# Nanobody substitutions at a surface of Hydrogenimonas endonuclease V

The binder, a 124-residue nanobody (VHH), covered a surface of endonuclease V from Hydrogenimonas made up of a charged helix face, the start of the chain and several neighbouring loops.

Target sequence, possibly a single domain of the protein: MIFALDVCYRGGEAFSAAVGFSSFEARSPRIEYTDRSDIACNYIPGEFYRRELPAVVHLIERYRLEPELLIVDGYVTLDENGRAGFGYALYEYFEQRVPVIGVAKSRFGKISSLHELYRGGSRRPLYITAAGIEIEEAKEAIGKMHGPYRIPDILRYVDRLSRYECGEGKSLPPEKGGNQVT

Starting nanobody: QVQLVESGGGLVQPGGSLRLSCAASGFTFSLYAMGWFRQDPGKEREFVAALSLGGRSTAYADSVKGRFTISRDNAKNTLYLQMNNPKPEDTAVYYCARLEGVGPSRSPSDVDYWGQGTQVTVSS

Predicted starting complex, target first:
Amino acid sequence: MIFALDVCYRGGEAFSAAVGFSSFEARSPRIEYTDRSDIACNYIPGEFYRRELPAVVHLIERYRLEPELLIVDGYVTLDENGRAGFGYALYEYFEQRVPVIGVAKSRFGKISSLHELYRGGSRRPLYITAAGIEIEEAKEAIGKMHGPYRIPDILRYVDRLSRYECGEGKSLPPEKGGNQVT
Amino acid sequence: QVQLVESGGGLVQPGGSLRLSCAASGFTFSLYAMGWFRQDPGKEREFVAALSLGGRSTAYADSVKGRFTISRDNAKNTLYLQMNNPKPEDTAVYYCARLEGVGPSRSPSDVDYWGQGTQVTVSS
């Protein structure tokens, strides 16, 4: 199963969401999970200290998720020298056995045009980075995701889901579920 | 155009081994789960083995578990089936299959492309 992840922060807490789907062309997720954790309380010793990683790991371990591939909001690598971002730390958490694709909405630093993906007739690209999968294959995977706009529908959904749990969502009613795996 | 080309079929003796290969072209091989199915004349295609896009997750039919091994080489766009200790019951046409999703599936209804098939015959 593919999982797309997003995190929203409010009041010293992290509100994470994961949505699961079986193919890149899926119109909607098959399952969704939400989780809440304290920002200040978790780290991975000798590894990466970011607020995103502890929150996502807490969700993954709570629900015992077994992804075949992960999609995150943001970067796997932050620059042309391969400096590790959140997505790379997640790739290392899975011992490099699970490919990770980063989908960023804004350019960060000196990222080359090789990472640019245009969707939905938008003049603004998405910025694609990856670990455990080649960049052109990652761009193909994101490029074929369902939706008429720059951002795939499922990625928009997981973003709204995390923001709703955070108390910032205005338009997405809560879905019933959370612990179901089918 | 999507192509799946099986090779390595033929006659094998009990206690021997045989390695099937499936060369894939016309699509990005590393983005798809893959499988092997087999068919006797006049019967439905039967699940043999499946493998996730990265090769981490596998599924096997009970009849082949411990004897057959599915693997893939994404750099060579090739799927493999290692057949150890084959039995006369393993005699069939073997089909390479591209699966719809990224995880292993046992269902023929999740196959979106079939190879041409290769005959495997296990003598007694």

Residues are numbered sequentially along each chain, with no antibody numbering scheme. All structures and binding effects described here were computed, and none was measured.

The nanobody's CDR1 loop lay against target helix residues E137, E140, A141 and K144. CDR2 met target E68 and R97, while CDR3 reached target M1, I2, S22, F24 and E68. Every substitution below was made in the binder, and each round was built on and compared with the running best, initially the starting design.

## CDR2 at target E68 and CDR1 along the helix

Round 1 combined S52R and S57G in CDR2. Both serines had hydrogen-bonded to target E68, and S52 had also packed against it. For this pair, the model expected binding to fall. The variant could not be placed reliably on the target. Arginine complements glutamate in charge, but it may have been too long for this site, and glycine had no hydroxyl to offer.

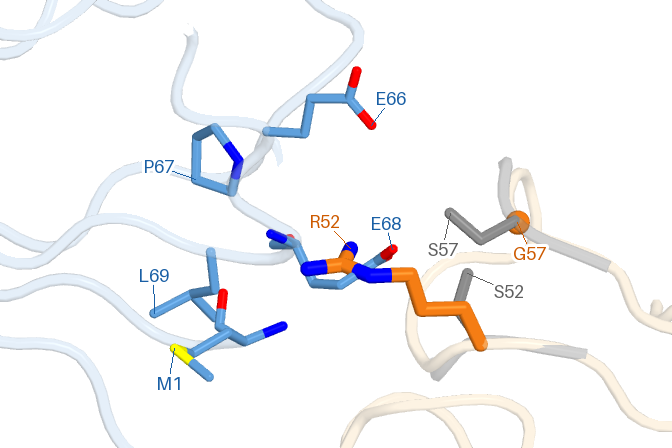
S52R and S57G overlaid on the earlier pose near target M1 and E66 to L69, with old side chains gray, new ones orange and target residues blue. Throughout, dashed lines are the polar contacts of just the one model drawn; the description keeps to bonds found in a majority of the models.

Round 2 paired S52R with Y32L in CDR1, replacing a serine bonded to target E68 and a tyrosine hydrogen-bonded to target K144. Against the running best, predicted binding was judged worse. No dependable pose emerged. Leucine cannot form the tyrosine's hydrogen bond, although either substitution could have been responsible.

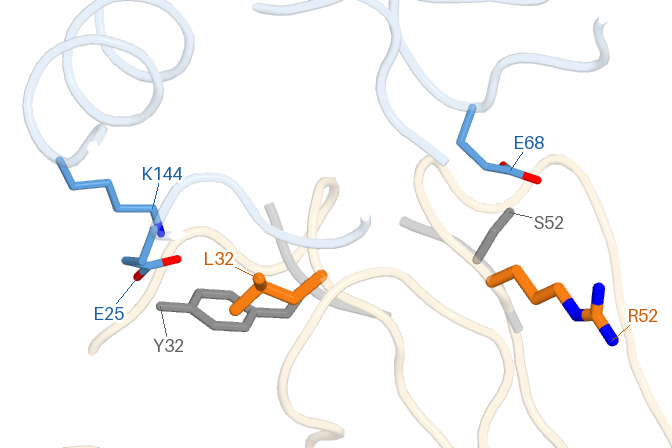
S52R and Y32L overlaid on the earlier pose, with target E25, E68 and K144.

Round 3 introduced S52Y, at the same E68 contact, and G101S, at a CDR3 glycine that had only grazed target S22 and S23. The calculation suggested that the pair weakened binding. The complex was too uncertain to interpret. Tyrosine retains a hydroxyl but holds it much farther from the backbone, perhaps beyond a useful position for E68.

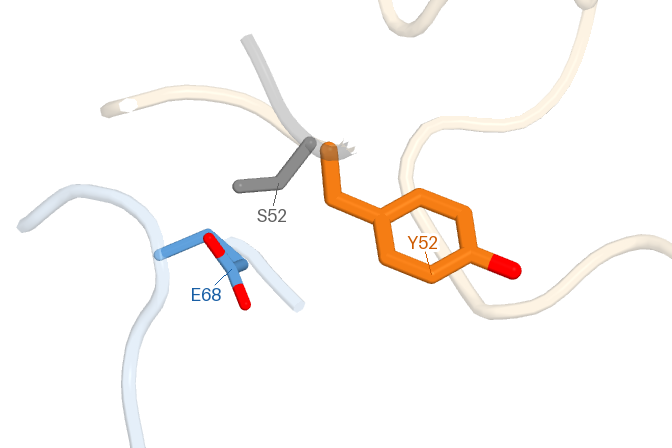
S52Y overlaid on the earlier pose beside target E68.

Round 4 made L31F and Y32T in CDR1, where L31 had packed against target E140 and A141 and Y32 had bonded to K144. As a result, predicted affinity declined. The binding geometry was unresolved. Phenylalanine might have crowded the helix, or threonine might have fallen short of K144.

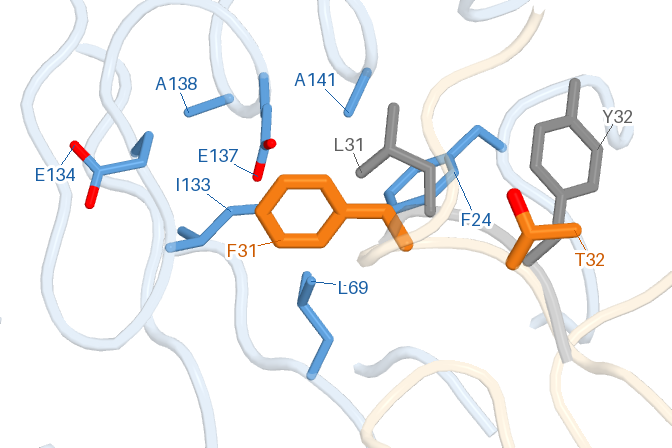
L31F and Y32T overlaid on the earlier pose, with target F24, L69, I133, E134, E137, A138 and A141.

Round 5 combined T28D and Y32F. T28 had packed against target E137 and hydrogen-bonded to E140, and Y32 was the partner of K144. With both in place, modelled binding fell. Again there was no trustworthy pose. Aspartate would bring negative charge close to the helix glutamates, while phenylalanine lacks the tyrosine hydroxyl, so both were plausible causes.

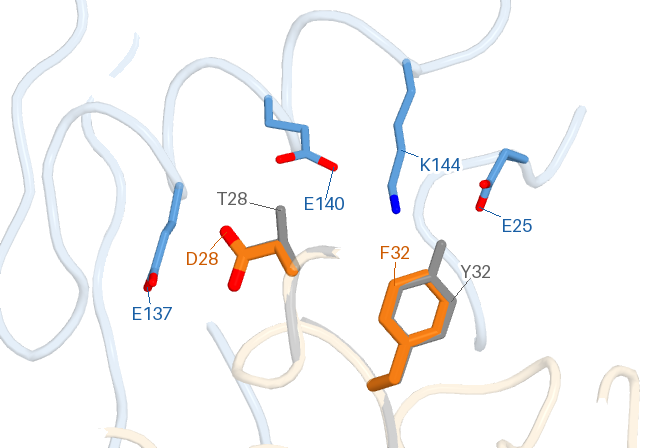
T28D and Y32F overlaid on the earlier pose, with target E25, E137, E140 and K144.

## Packing near target L69 and S22, and the helix contact at T28

Round 6 introduced L53I and G101Y. L53 had packed against target E68, and G101 had made only marginal contact with S22 and S23. For this pair, the model expected binding to rise, and the variant became the running best. I53 packed against both E68 and L69, and Y101 rested on S22. Broader packing probably explained the gain, but the two contributions could not be separated.

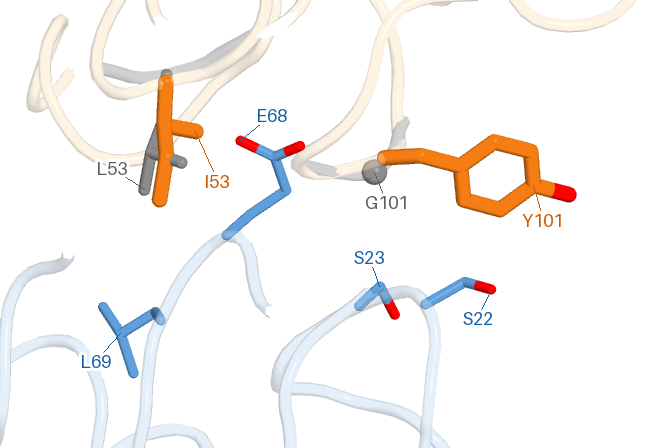
L53I and G101Y with target S22, S23, E68 and L69.

Round 7 tested T28Y alone, replacing the threonine that touched target E137 and bonded to E140. Its predicted binding was judged worse than that of the running best. The model found no convincing placement. As with aspartate earlier, the position had lost a small, neutral hydroxyl side chain, which may be what fits between these glutamates.

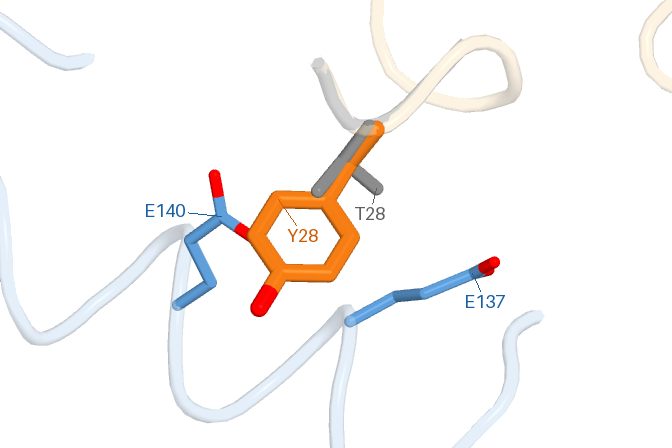
T28Y overlaid on the earlier pose beside target E137 and E140.

Round 8 combined I53M and V102N. I53 had packed against target E68 and L69. V102, in CDR3, had packed against M1, I2, F24 and E68, with its backbone hydrogen-bonded to that of S22. The prediction was that these changes greatly weakened binding. No reliable complex was obtained. Placing a polar amide in a largely hydrophobic patch was a likely cost, though the flexible methionine may have contributed.

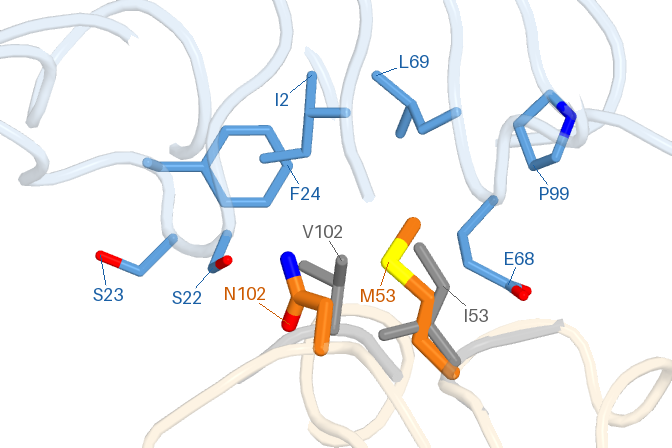
V102N and I53M overlaid on the earlier pose, with target I2, S22, S23, F24, E68, L69 and P99.

Round 9 made T28P, at the contact with target E137 and E140, and Y101L, at the ring resting on S22. Computed affinity dropped sharply as a result. The pose was uncertain. Proline removes the threonine hydroxyl and constrains the backbone, and leucine lacks the flat aromatic surface, so either could have mattered.

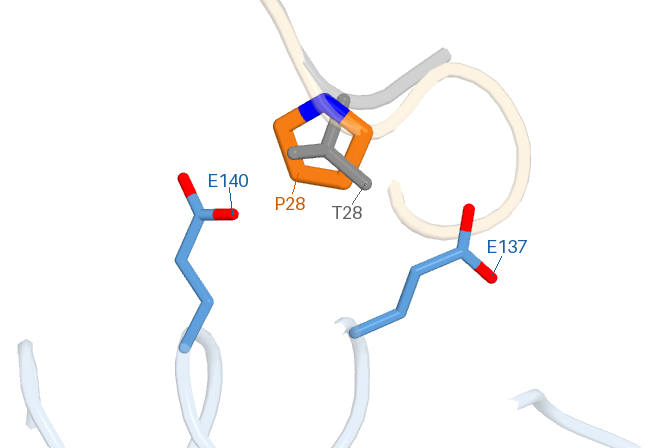
T28P beside target E137 and E140.

## CDR3 near target M1, and the adjoining loops

Round 10 tested G103S at a CDR3 glycine that had scarcely contacted target E68. With G103S in place, predicted binding stayed about level, and the running best was kept. S103 hydrogen-bonded to the backbone of target M1, but binder I53 no longer packed against E68. The gain and loss may have offset each other.

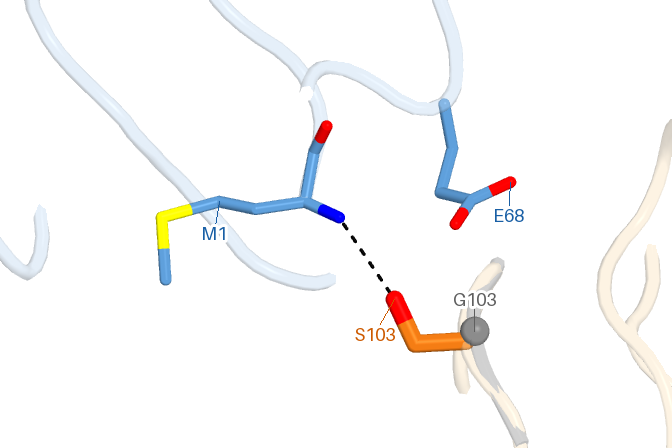
G103S with target M1 and E68.

Round 11 paired Y32F and S52T, at the hydrogen bonds to target K144 and E68, respectively. The model expected binding to fall steeply. It gave no dependable pose. Both changes were chemically modest, but one removed a hydroxyl and the other added a methyl group at a close contact. Either site may have had little tolerance for change.

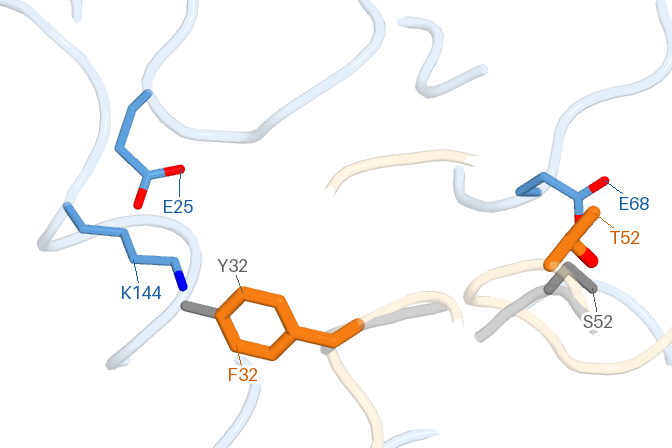
Y32F and S52T overlaid on the earlier pose, with target E25, E68 and K144.

Round 12 tested G103E, again replacing the glycine at the fringe of target E68. Predicted binding was judged far better, and this variant became the running best. E103 hydrogen-bonded to the M1 backbone and to S22, and also packed against S22. Serine had reached M1 without a net benefit, so the longer glutamate probably helped by engaging S22 as well.

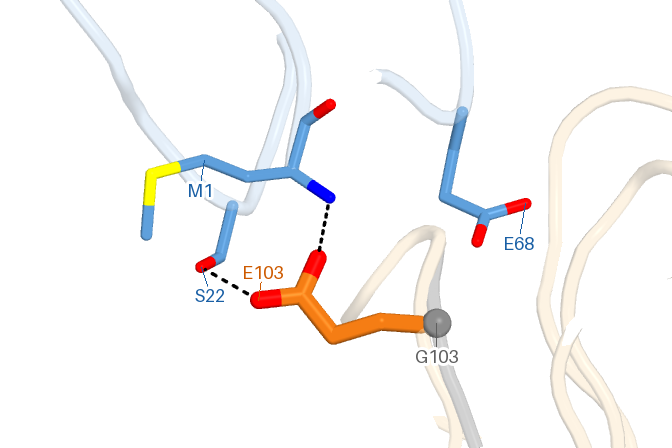
G103E with target M1, S22 and E68.

Round 13 combined A33G in CDR1 and L99N in CDR3, where neither residue had held a steady target contact. The calculation suggested that the pair strengthened binding, and both substitutions were carried forward. The new residues also stayed clear of the target, while binder V102 gained packing against S22 and lost it against F24. An indirect adjustment of the loops was possible, but the contacts did not explain the improvement.

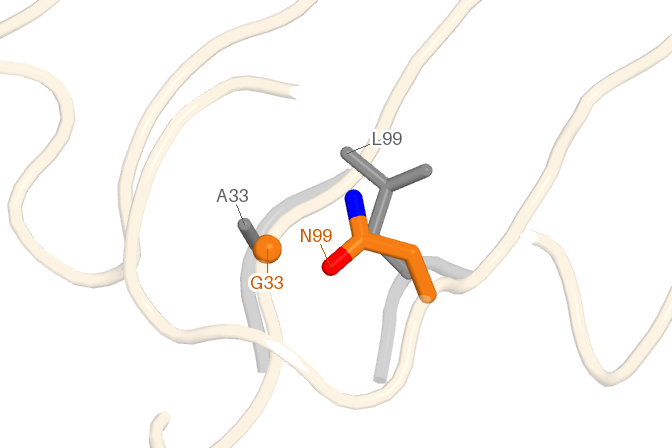
A33G and L99N, with no target residue close enough to be drawn.

## The CDR2 contacts at E68 and the edges of the interface

Round 14 tested S52H alone, replacing the serine that packed against and bonded to target E68. As a result, much of the predicted affinity was lost. The variant had no reliable placement. This round isolated position 52 and, together with the arginine, tyrosine and threonine variants, suggested that there was little room for anything larger than serine.

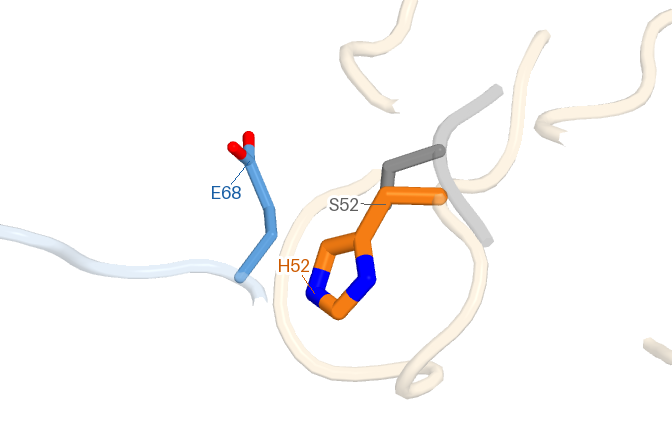
S52H beside target E68.

Round 15 made S30T at a CDR1 serine hydrogen-bonded to target E137. With S30T in place, modelled binding was essentially level, and the substitution was not adopted. T30 kept the hydrogen bond and added packing against E137. The site apparently had room for a methyl group but gained little from it.

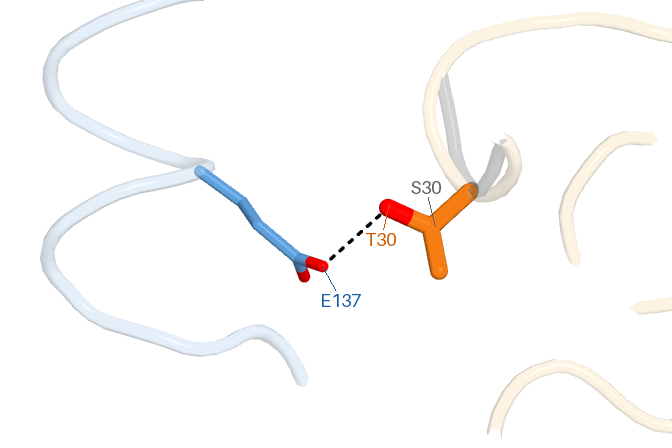
S30T beside target E137.

Round 16 combined I53T and E100D. I53 had packed against target E68 and L69, and E100, in CDR3, had only brushed S22 and S23. For this pair, the model expected binding to fall. T53 made no steady contact, and D100 hydrogen-bonded to S23 but lay near the like-charged target E25. Elsewhere, binder R56 bonded to the R97 backbone, V102 exchanged packing on S22 for F24, and E103 gained a salt bridge to R30 while losing packing on M1. Lost packing and charge repulsion probably outweighed the new polar contacts.

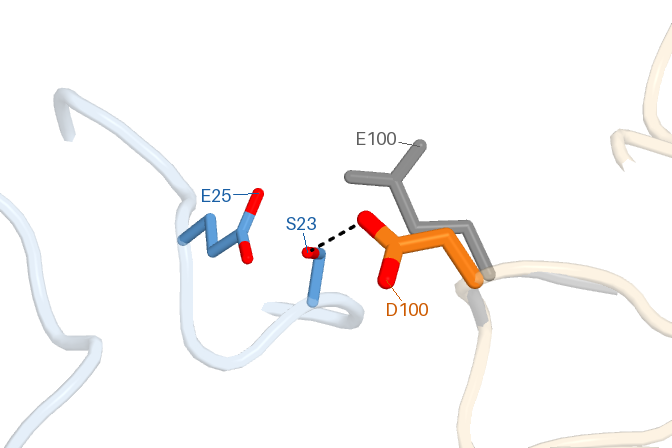
E100D with target S23 and E25.

Round 17 paired S57G and Y101D, replacing a serine bonded to target E68 and the tyrosine resting on S22. Against the running best, predicted binding was judged far worse. G57 had no steady contact, while D101 still packed against S22. Binder E103 lost both its hydrogen bond and its packing with S22, although T28 gained packing against E140. Weaker anchoring at E68 and S22 was the likely cause, with neither substitution isolated.

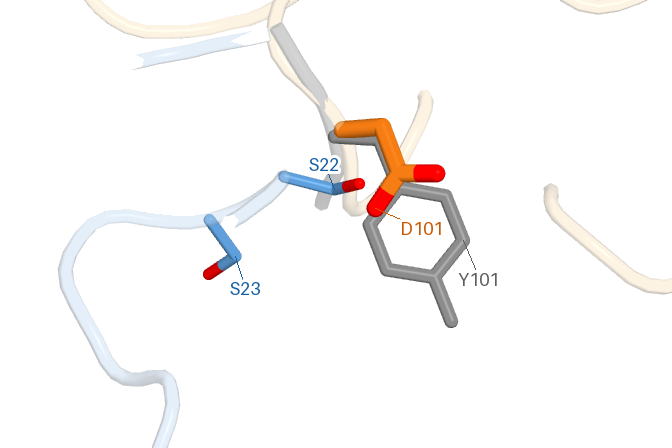
Y101D with target S22 and S23.

## The resulting interface

The best design overall came from round 13 and carried A33G, L53I, L99N, G101Y and G103E. Its modelled interface was confident, and its predicted binding was far better than that of the starting nanobody.

Final nanobody: QVQLVESGGGLVQPGGSLRLSCAASGFTFSLYGMGWFRQDPGKEREFVAALSIGGRSTAYADSVKGRFTISRDNAKNTLYLQMNNPKPEDTAVYYCARNEYVEPSRSPSDVDYWGQGTQVTVSS

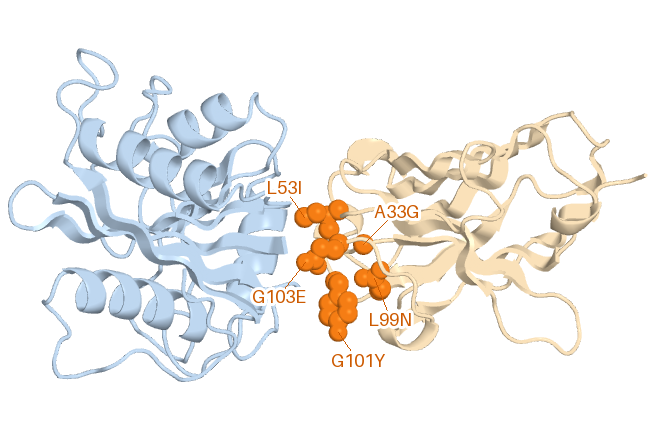
The final complex, with the target pale blue, the binder pale orange and side chains that differ from the start shown as orange spheres.

Along the target helix, the predictions favored neutral hydroxyl groups: binder T28 for E140, serine or threonine at 30 for E137, and Y32 for K144, with L31 packing against F24, E140 and A141. Around target E68, they favored small serines at binder positions 52 and 57 and a hydrophobic isoleucine at 53 that also reached L69. In CDR3, they favored Y101 against target S22, a nonpolar V102 against M1 and I2, and a glutamate at 103 long enough to link the M1 backbone with S22. G33 and N99 were favored as a pair, without direct contacts.

The clearest changes to avoid were bulky residues at binder positions 28 and 52, each tested alone. Evidence from paired substitutions also argued, less firmly, against replacing Y32 or S57, making 53 or 102 polar, giving up the ring at 101, or placing acidic side chains close to target E25, E137 and E140.